The binder covers a patch on a bacterial glutaredoxin-like protein where a helix displays hydrophobic side chains among charged ones, with loops close by. The binder is a nanobody (VHH), which meets this surface with its three variable loops (CDR1 to CDR3) and part of its framework.

Target sequence: MKPIALFTLPNCKWCKEVIFYLKSKNLKYNLIDLSKNKQALIDCQKHCSGAPVLLIGNKWICGFDKNKINKELGIK

Starting nanobody: EVQLVESGGGVVQPGGSLRLSCAASGSIININLMAWYRQAPGKQRELVALIGSEGGTASADSVKGRFTISRVNAKDTVYLQMNSLRPEDTALYYCYMEENIGTGVREYWGQGTLVTVSS

Predicted structure:
């Protein structure tokens, strides 16, 4: 199974929608709060302009991009 | 040992309303997320709605506009206000709370409260 890291910020509407989606598919993920992790924030900013951000295996996904998420997880 | 206790289930006519409540029997220090799940007869348990510690929410498309999840910030209590109920909402509703323990999460589940929507 590819590991899933989910990077979020407080008061992020789409972050809750991503969490809902992952939980609804019974997918496990590691939640990283960017407001409490400066290095993770720096790393995410290299790839994406805002939260949520996912790292699935080696693939960075910006925002709640369901098509890209499903592709990396093999969900049709 | 912390237990989640649901209340507020019952029998209601279509179009009616119910408010589910769930309280922890003790204190959960670092609650990350609270949620309601439901399981209808012959179906898998499904996530209905969730609320984060900051108050942000998400819910299933099938209940959007009808169900509202809320929490009391000073207490380990979560509510589900259910309006415009339909027969397809009939299910055992489970309270869920998630505690951040630094190295992972600890999950708490209630025993469930039955909601029956019938004419």
């Amino acid at each position: 199974m590819k590991p899933i890291a989910l990077f979020t910020l407080p008061n992020c509407k789409w972050c809750k929608e991503v969490i809902f989606y992952l939980k609804s598919k019974n997918l496990k993920y590691n939640l990283i709060d960017l407001s409490k992790n400066k290095q993770a924030l720096i790393d995410c900013q290299k790839h994406c302009s805002g939260a949520p951000v996912l790292l699935i295996g080696n693939k960075w996904i910006c925002g709640f991009d369901k098509n890209k998420i499903n592709k990396e997880l093999g969900i049709k | 040992e912390v237990q989640l206790v649901e209340s507020g289930g019952g029998v209601v006519q279509p179009g009616g309303s119910l408010r589910l409540s769930c309280a922890a029997s003790g204190s959960i220090i670092n609650i990350n997320l609270m949620a309601w799940y439901r399981q209808a007869p012959g179906k898998q348990r499904e996530l209905v709605a969730l609320i984060g510690s900051e108050g942000g929410t998400a819910s299933a498309d099938s209940v959007k506009g009808r169900f509202t999840i809320s929490r009391v910030n000073a207490k380990d209590t979560v509510y589900l206000q259910m309006n415009s109920l339909r027969p397809e909402d009939t299910a055992l509703y489970y309270c869920y709370m998630e505690e951040n323990i630094g190295t992972g999460v600890r999950e708490y589940w209630g025993q469930g409260t039955l909601v029956t929507v019938s004419s």

Residues are numbered sequentially along each chain, not by an antibody scheme. All structures here are computed, and all outcomes are judged from the modelled interface rather than measured.

At the start, the binder's Leu47, Leu50, Ala58 and Ala60 gather around target Phe20, and its Leu33 rests against target Lys23. Salt bridges join binder Glu54, Lys64 and Glu98 to target Lys16, Glu17 and Lys23, respectively. Each round makes substitutions in the template, meaning the best design so far, and is compared with it.

## Round 1: G52E+E98G

Binder Gly52 in CDR2 grazes target Lys16, while Glu98 in CDR3 pairs with target Lys23. What happens when one position gains a glutamate and the other loses one?

Result: The variant is far less likely to bind, by the model, which cannot place it reliably. Crowding at position 52 or loss of the salt bridge could be responsible, but the two are not separated.

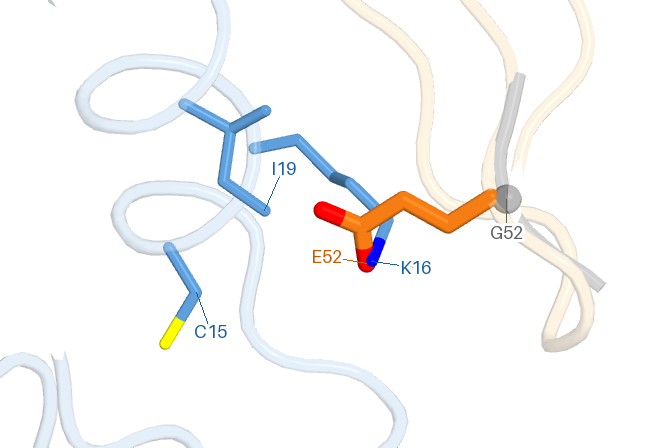
G52E laid onto the template's pose, with the old side chain in gray, the new one in orange and target Cys15, Lys16 and Ile19 in blue. Dashes in these pictures mark polar contacts in a single prediction; the text goes by what most predictions agree on, which may be fewer bonds.

## Round 2: L50F

Leu50, in the binder's CDR2, lies against target Ile19 and Phe20. How does an aromatic ring fare on this hydrophobic spot?

Result: Predicted binding is much weaker, and no dependable pose emerges. Phenylalanine is hydrophobic too, so its size or flat shape is the likely difficulty.

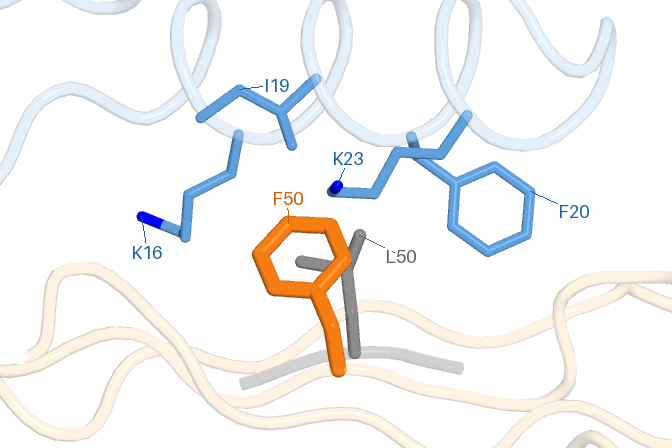
L50F beside target Lys16, Ile19, Phe20 and Lys23.

## Round 3: L50Y+G56Q

Tyrosine now replaces the leucine facing target Ile19 and Phe20, and glutamine replaces CDR2's Gly56, which just reaches target Lys16. What do these larger, more polar residues do?

Result: The design is predicted to bind far worse and is set aside. With no trustworthy pose, contacts cannot show which substitution matters.

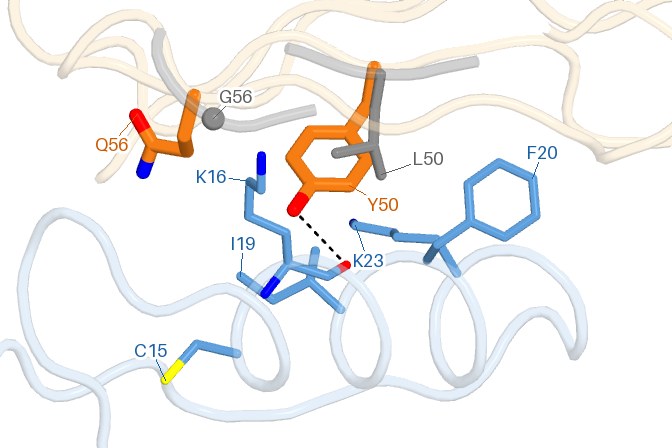
L50Y+G56Q with target Cys15, Lys16, Ile19, Phe20 and Lys23.

## Round 4: L50Y

What if binder Gly56 stays, and only Leu50, against target Ile19 and Phe20, becomes tyrosine?

Result: Predicted binding is again much weaker, with no settled pose. Tyrosine alone is enough to do the damage, which suggests that this site has little room for a ring.

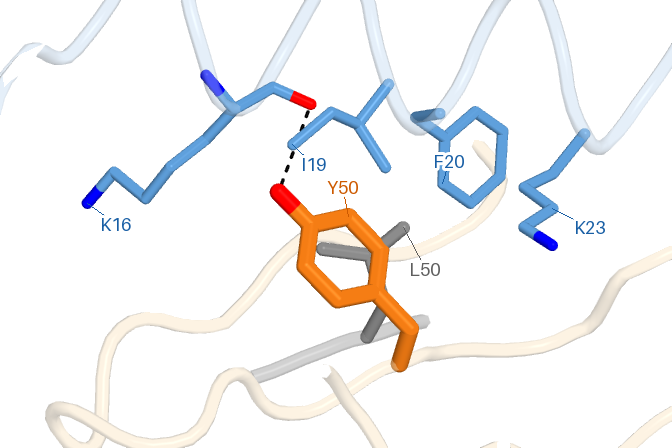
L50Y near target Lys16, Ile19, Phe20 and Lys23.

## Round 5: G56V

Binder Gly56 has no side chain and only brushes target Lys16. What does a small, branched one change?

Result: Predicted binding is much stronger, and this design becomes the template. Val56 nestles against target Asn11, Lys13 and Lys16, and the backbone of binder Thr57 gains a hydrogen bond to Lys13, although binder Lys64 loses its salt bridge to target Glu17. Valine probably fills empty space along the lysines' hydrocarbon stems, and it may also steady CDR2.

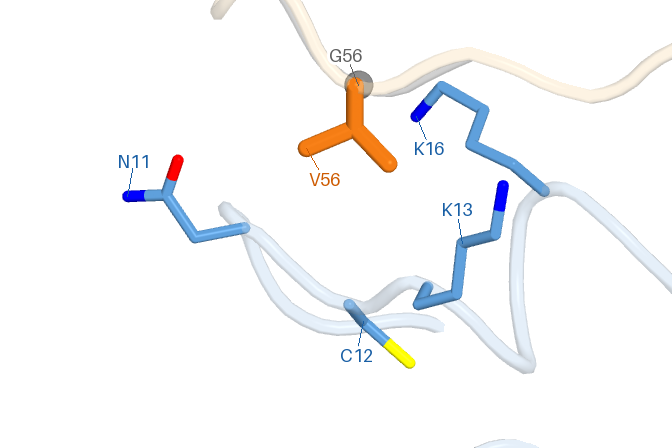
G56V among target Asn11, Cys12, Lys13 and Lys16.

## Round 6: I29Y+N100Y+V105L

The binder's Ile29 in CDR1 and Asn100 and Val105 in CDR3 make no lasting contact with the target. Does enlarging them matter?

Result: The variant is predicted to bind better, and all three substitutions are carried forward. Tyr100 and Leu105 reach target Leu31, binder Leu47 now touches target Lys23, and binder Tyr29 still has no steady partner. Covering the hydrophobic Leu31 may help, but no single substitution can take the credit.

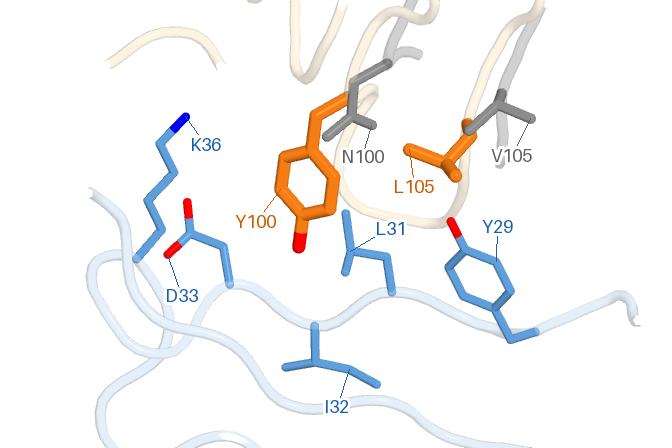
N100Y+V105L with target Tyr29, Leu31, Ile32, Asp33 and Lys36.

## Round 7: L50G

In this template, binder Leu50 touches target Lys16, Ile19 and Phe20. What follows from removing its side chain?

Result: By the model, binding is far less likely, and the pose is uncertain. Glycine presumably leaves a gap in the hydrophobic contact, so less bulk serves no better than more.

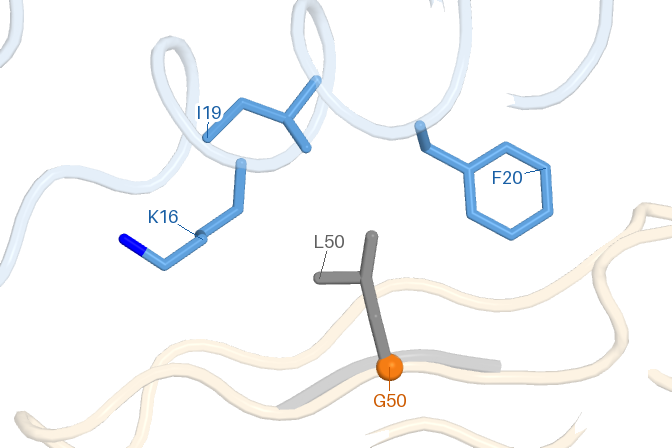
L50G laid onto the template's pose, with target Lys16, Ile19 and Phe20.

## Round 8: Y100N

Binder Tyr100 leans on target Leu31. What does restoring the original asparagine do?

Result: Predicted binding is about the same, and the template keeps Tyr100. Asn100 makes no steady contact, and binder Leu47 lets go of target Lys23. Those contacts seem to count for little, so the gain in round 6 more likely comes from I29Y, V105L or both.

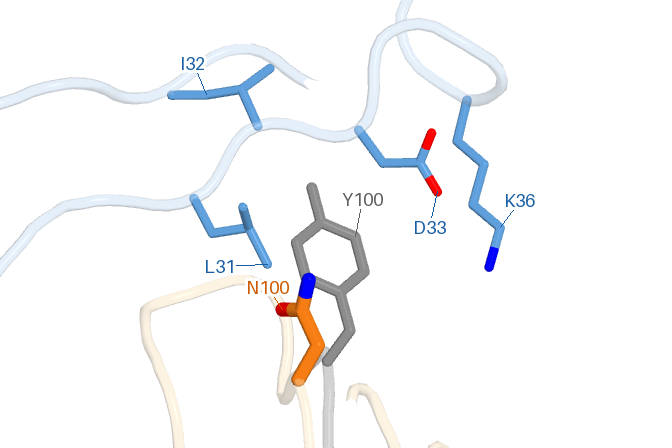
Y100N beside target Leu31, Ile32, Asp33 and Lys36.

## Round 9: E54D

Glu54 in the binder's CDR2, first paired with target Lys16, now rests against target Pro10 and Asn11. What if the same charge sits on a side chain one carbon shorter?

Result: The design is more likely to bind, by the model, and becomes the template. Asp54 forms a salt bridge with Lys16 and a hydrogen bond to the backbone of Asn11, while binder Leu47 loses contact with target Lys23. The shorter side chain appears to hold its carboxylate where it can serve both partners.

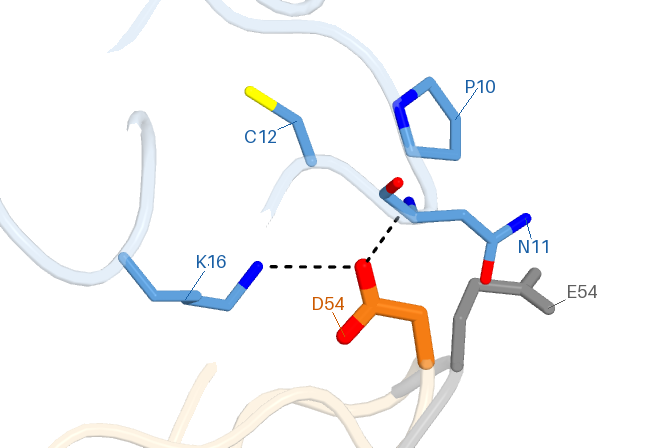
E54D with target Pro10, Asn11, Cys12 and Lys16.

## Round 10: L50A+Y100R

Binder Leu50 meets target Lys16, Ile19 and Phe20, and binder Tyr100 meets target Leu31. How do a small alanine and a charged arginine fare in their places?

Result: Predicted binding is far weaker, with no reliable placement. A gap left by alanine would agree with round 7, although the arginine may contribute.

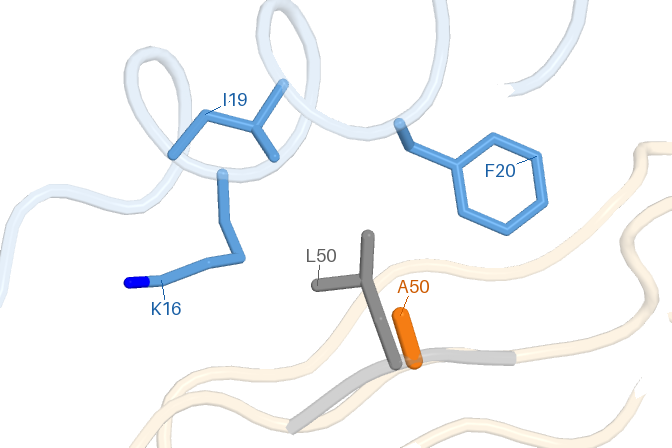
L50A facing target Lys16, Ile19 and Phe20.

## Round 11: Y96D

Tyr96 in the binder's CDR3 makes glancing contact with target Lys23. What does an acid do near that positive charge?

Result: The variant is predicted to bind much worse. Asp96 pairs with target Lys28 instead and the binder shifts, taking its Leu33 off target Lys23 and its Tyr100 off target Leu31. The new salt bridge apparently cannot make up for the lost ring and disturbed packing.

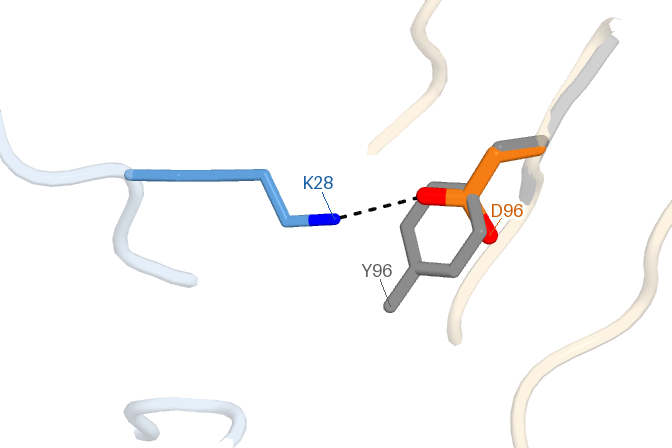
Y96D and target Lys28, with the template laid onto the variant's pose.

## Round 12: S59D+R106Y

Binder Ser59 in CDR2 skims target Phe20, and Arg106 in CDR3 has no steady target contact. What comes of adding a negative charge and removing a positive one?

Result: Predicted binding is stronger, and both substitutions join the template. Asp59 still only skims Phe20 and Tyr106 finds no steady partner, so the contacts do not explain the gain.

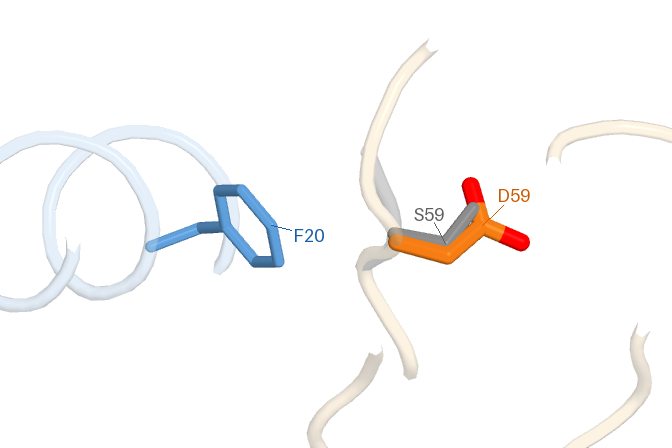
S59D next to target Phe20.

## Round 13: L50W+D54S

Binder Leu50 sits against target Lys16, Ile19 and Phe20, while binder Asp54 bonds with target Asn11 and Lys16. What happens with tryptophan and serine there?

Result: The model finds binding far less likely and offers no convincing pose. Tryptophan may crowd the helix and serine cannot form a salt bridge, but their shares are unknown.

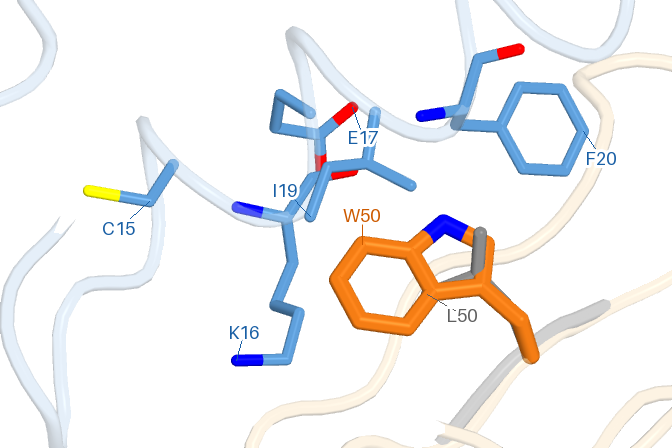
L50W laid onto the template's pose, with target Cys15, Lys16, Glu17, Ile19 and Phe20.

## Round 14: A58W

Ala58 in the binder's CDR2 touches target Lys16, Glu17 and Phe20. How does a much broader side chain suit this stretch of helix?

Result: Predicted binding is much weaker, and the binder has no clear placement. Alanine already reaches the helix, so tryptophan probably holds the two surfaces apart.

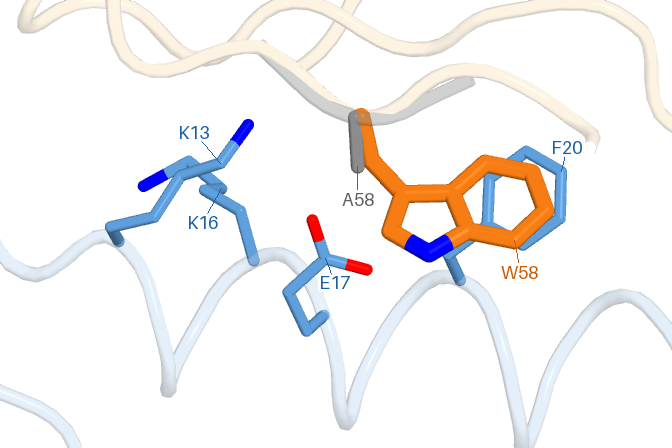
A58W laid onto the template's pose, with target Lys13, Lys16, Glu17 and Phe20.

## Round 15: D54N+V56L

Binder Asp54 bonds with target Asn11 and Lys16, and binder Val56 fits against both and against target Lys13. What do two conservative substitutions change?

Result: The pair is predicted to bind far worse. Asn54 only grazes target Pro10, Asn11 and Lys16, while Leu56 lies against target Asn11 and Cys12 instead of the lysines. Lost charge and altered fit may both contribute.

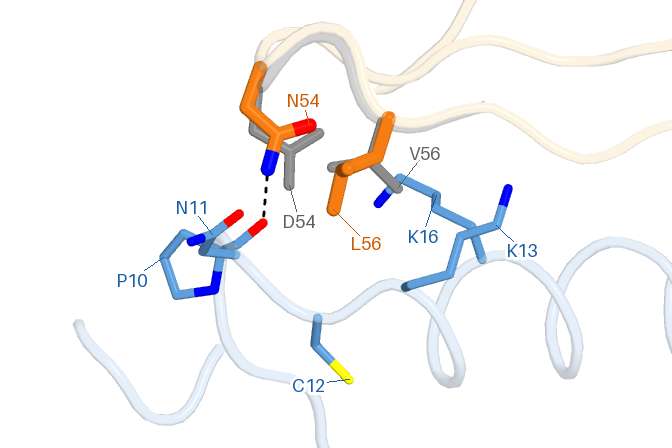
D54N+V56L with target Pro10, Asn11, Cys12, Lys13 and Lys16.

## Round 16: D54F

Binder Asp54 engages target Lys16 and the backbone of target Asn11. What if it alone becomes a hydrophobic ring?

Result: Binding is much less likely, by the model. Phe54 rests on target Pro10, which seems a poor exchange for the salt bridge and hydrogen bond.

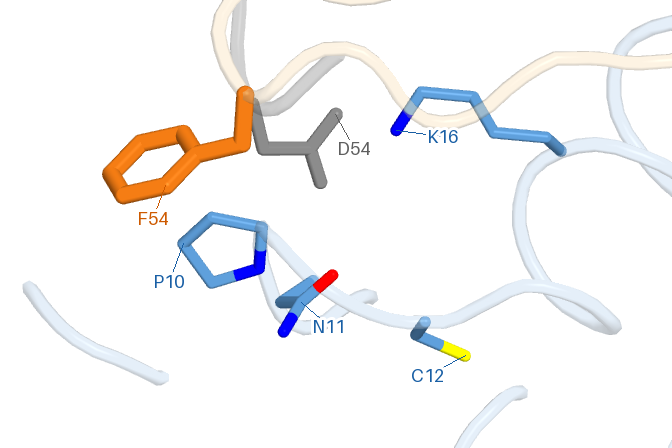
D54F near target Pro10, Asn11, Cys12 and Lys16.

## Round 17: L50N

Binder Leu50 contacts target Lys16, Ile19 and Phe20. How does a polar residue of similar size compare?

Result: Predicted binding is far weaker, with no credible pose, and Leu50 stays. Taken with the other replacements, this suggests that the site needs both leucine's size and its hydrophobic character.

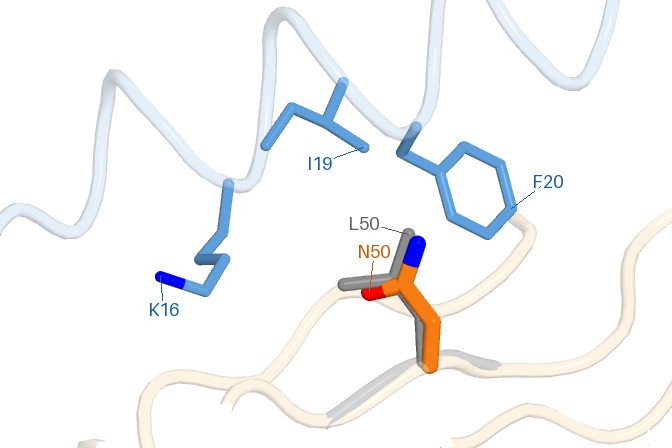
L50N laid onto the template's pose, with target Lys16, Ile19 and Phe20.

## What the predictions favor

The best design is the template from round 12, carrying I29Y+E54D+G56V+S59D+N100Y+V105L+R106Y. It is predicted to bind far better than the starting nanobody, and its interface is modelled with confidence.

Final nanobody: EVQLVESGGGVVQPGGSLRLSCAASGSIYNINLMAWYRQAPGKQRELVALIGSDGVTADADSVKGRFTISRVNAKDTVYLQMNSLRPEDTALYYCYMEEYIGTGLYEYWGQGTLVTVSS

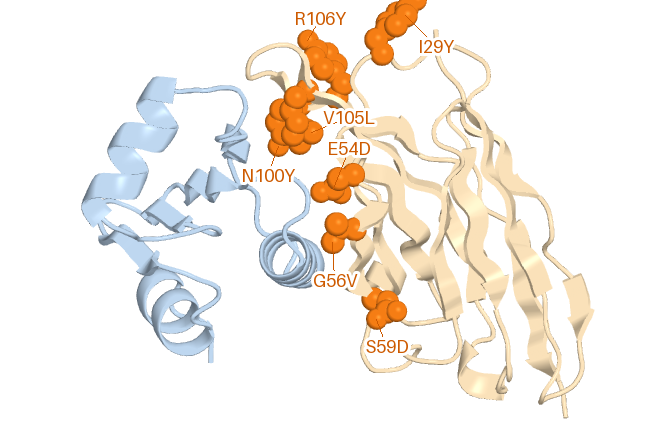
The whole final complex, with the target in pale blue, the binder in pale orange and the side chains that differ from the start as orange spheres.

The predictions favor a CDR2 that fits the target's helix and adjoining loop closely. Binder position 50 calls for a medium-sized aliphatic side chain, leucine, against target Lys16, Ile19 and Phe20. Position 58 suits a small alanine, with the framework's Leu47 and Ala60 completing the cover of Phe20. Position 54 does best with a short acid that reaches target Lys16 and the Asn11 backbone. At position 56, a compact valine fits against target Asn11, Lys13 and Lys16, beside the backbone hydrogen bond from binder Thr57 to Lys13.

Farther along the helix, target Lys23 receives packing from binder Leu33, a hydrogen bond from Tyr96 and a salt bridge from Glu98. The contact between binder Tyr100 and target Leu31 appears optional.

The predictions argue against rings, very small residues or a polar amide at binder position 50, great bulk at 58, giving up the acid at 54, and an aspartate in place of Tyr96.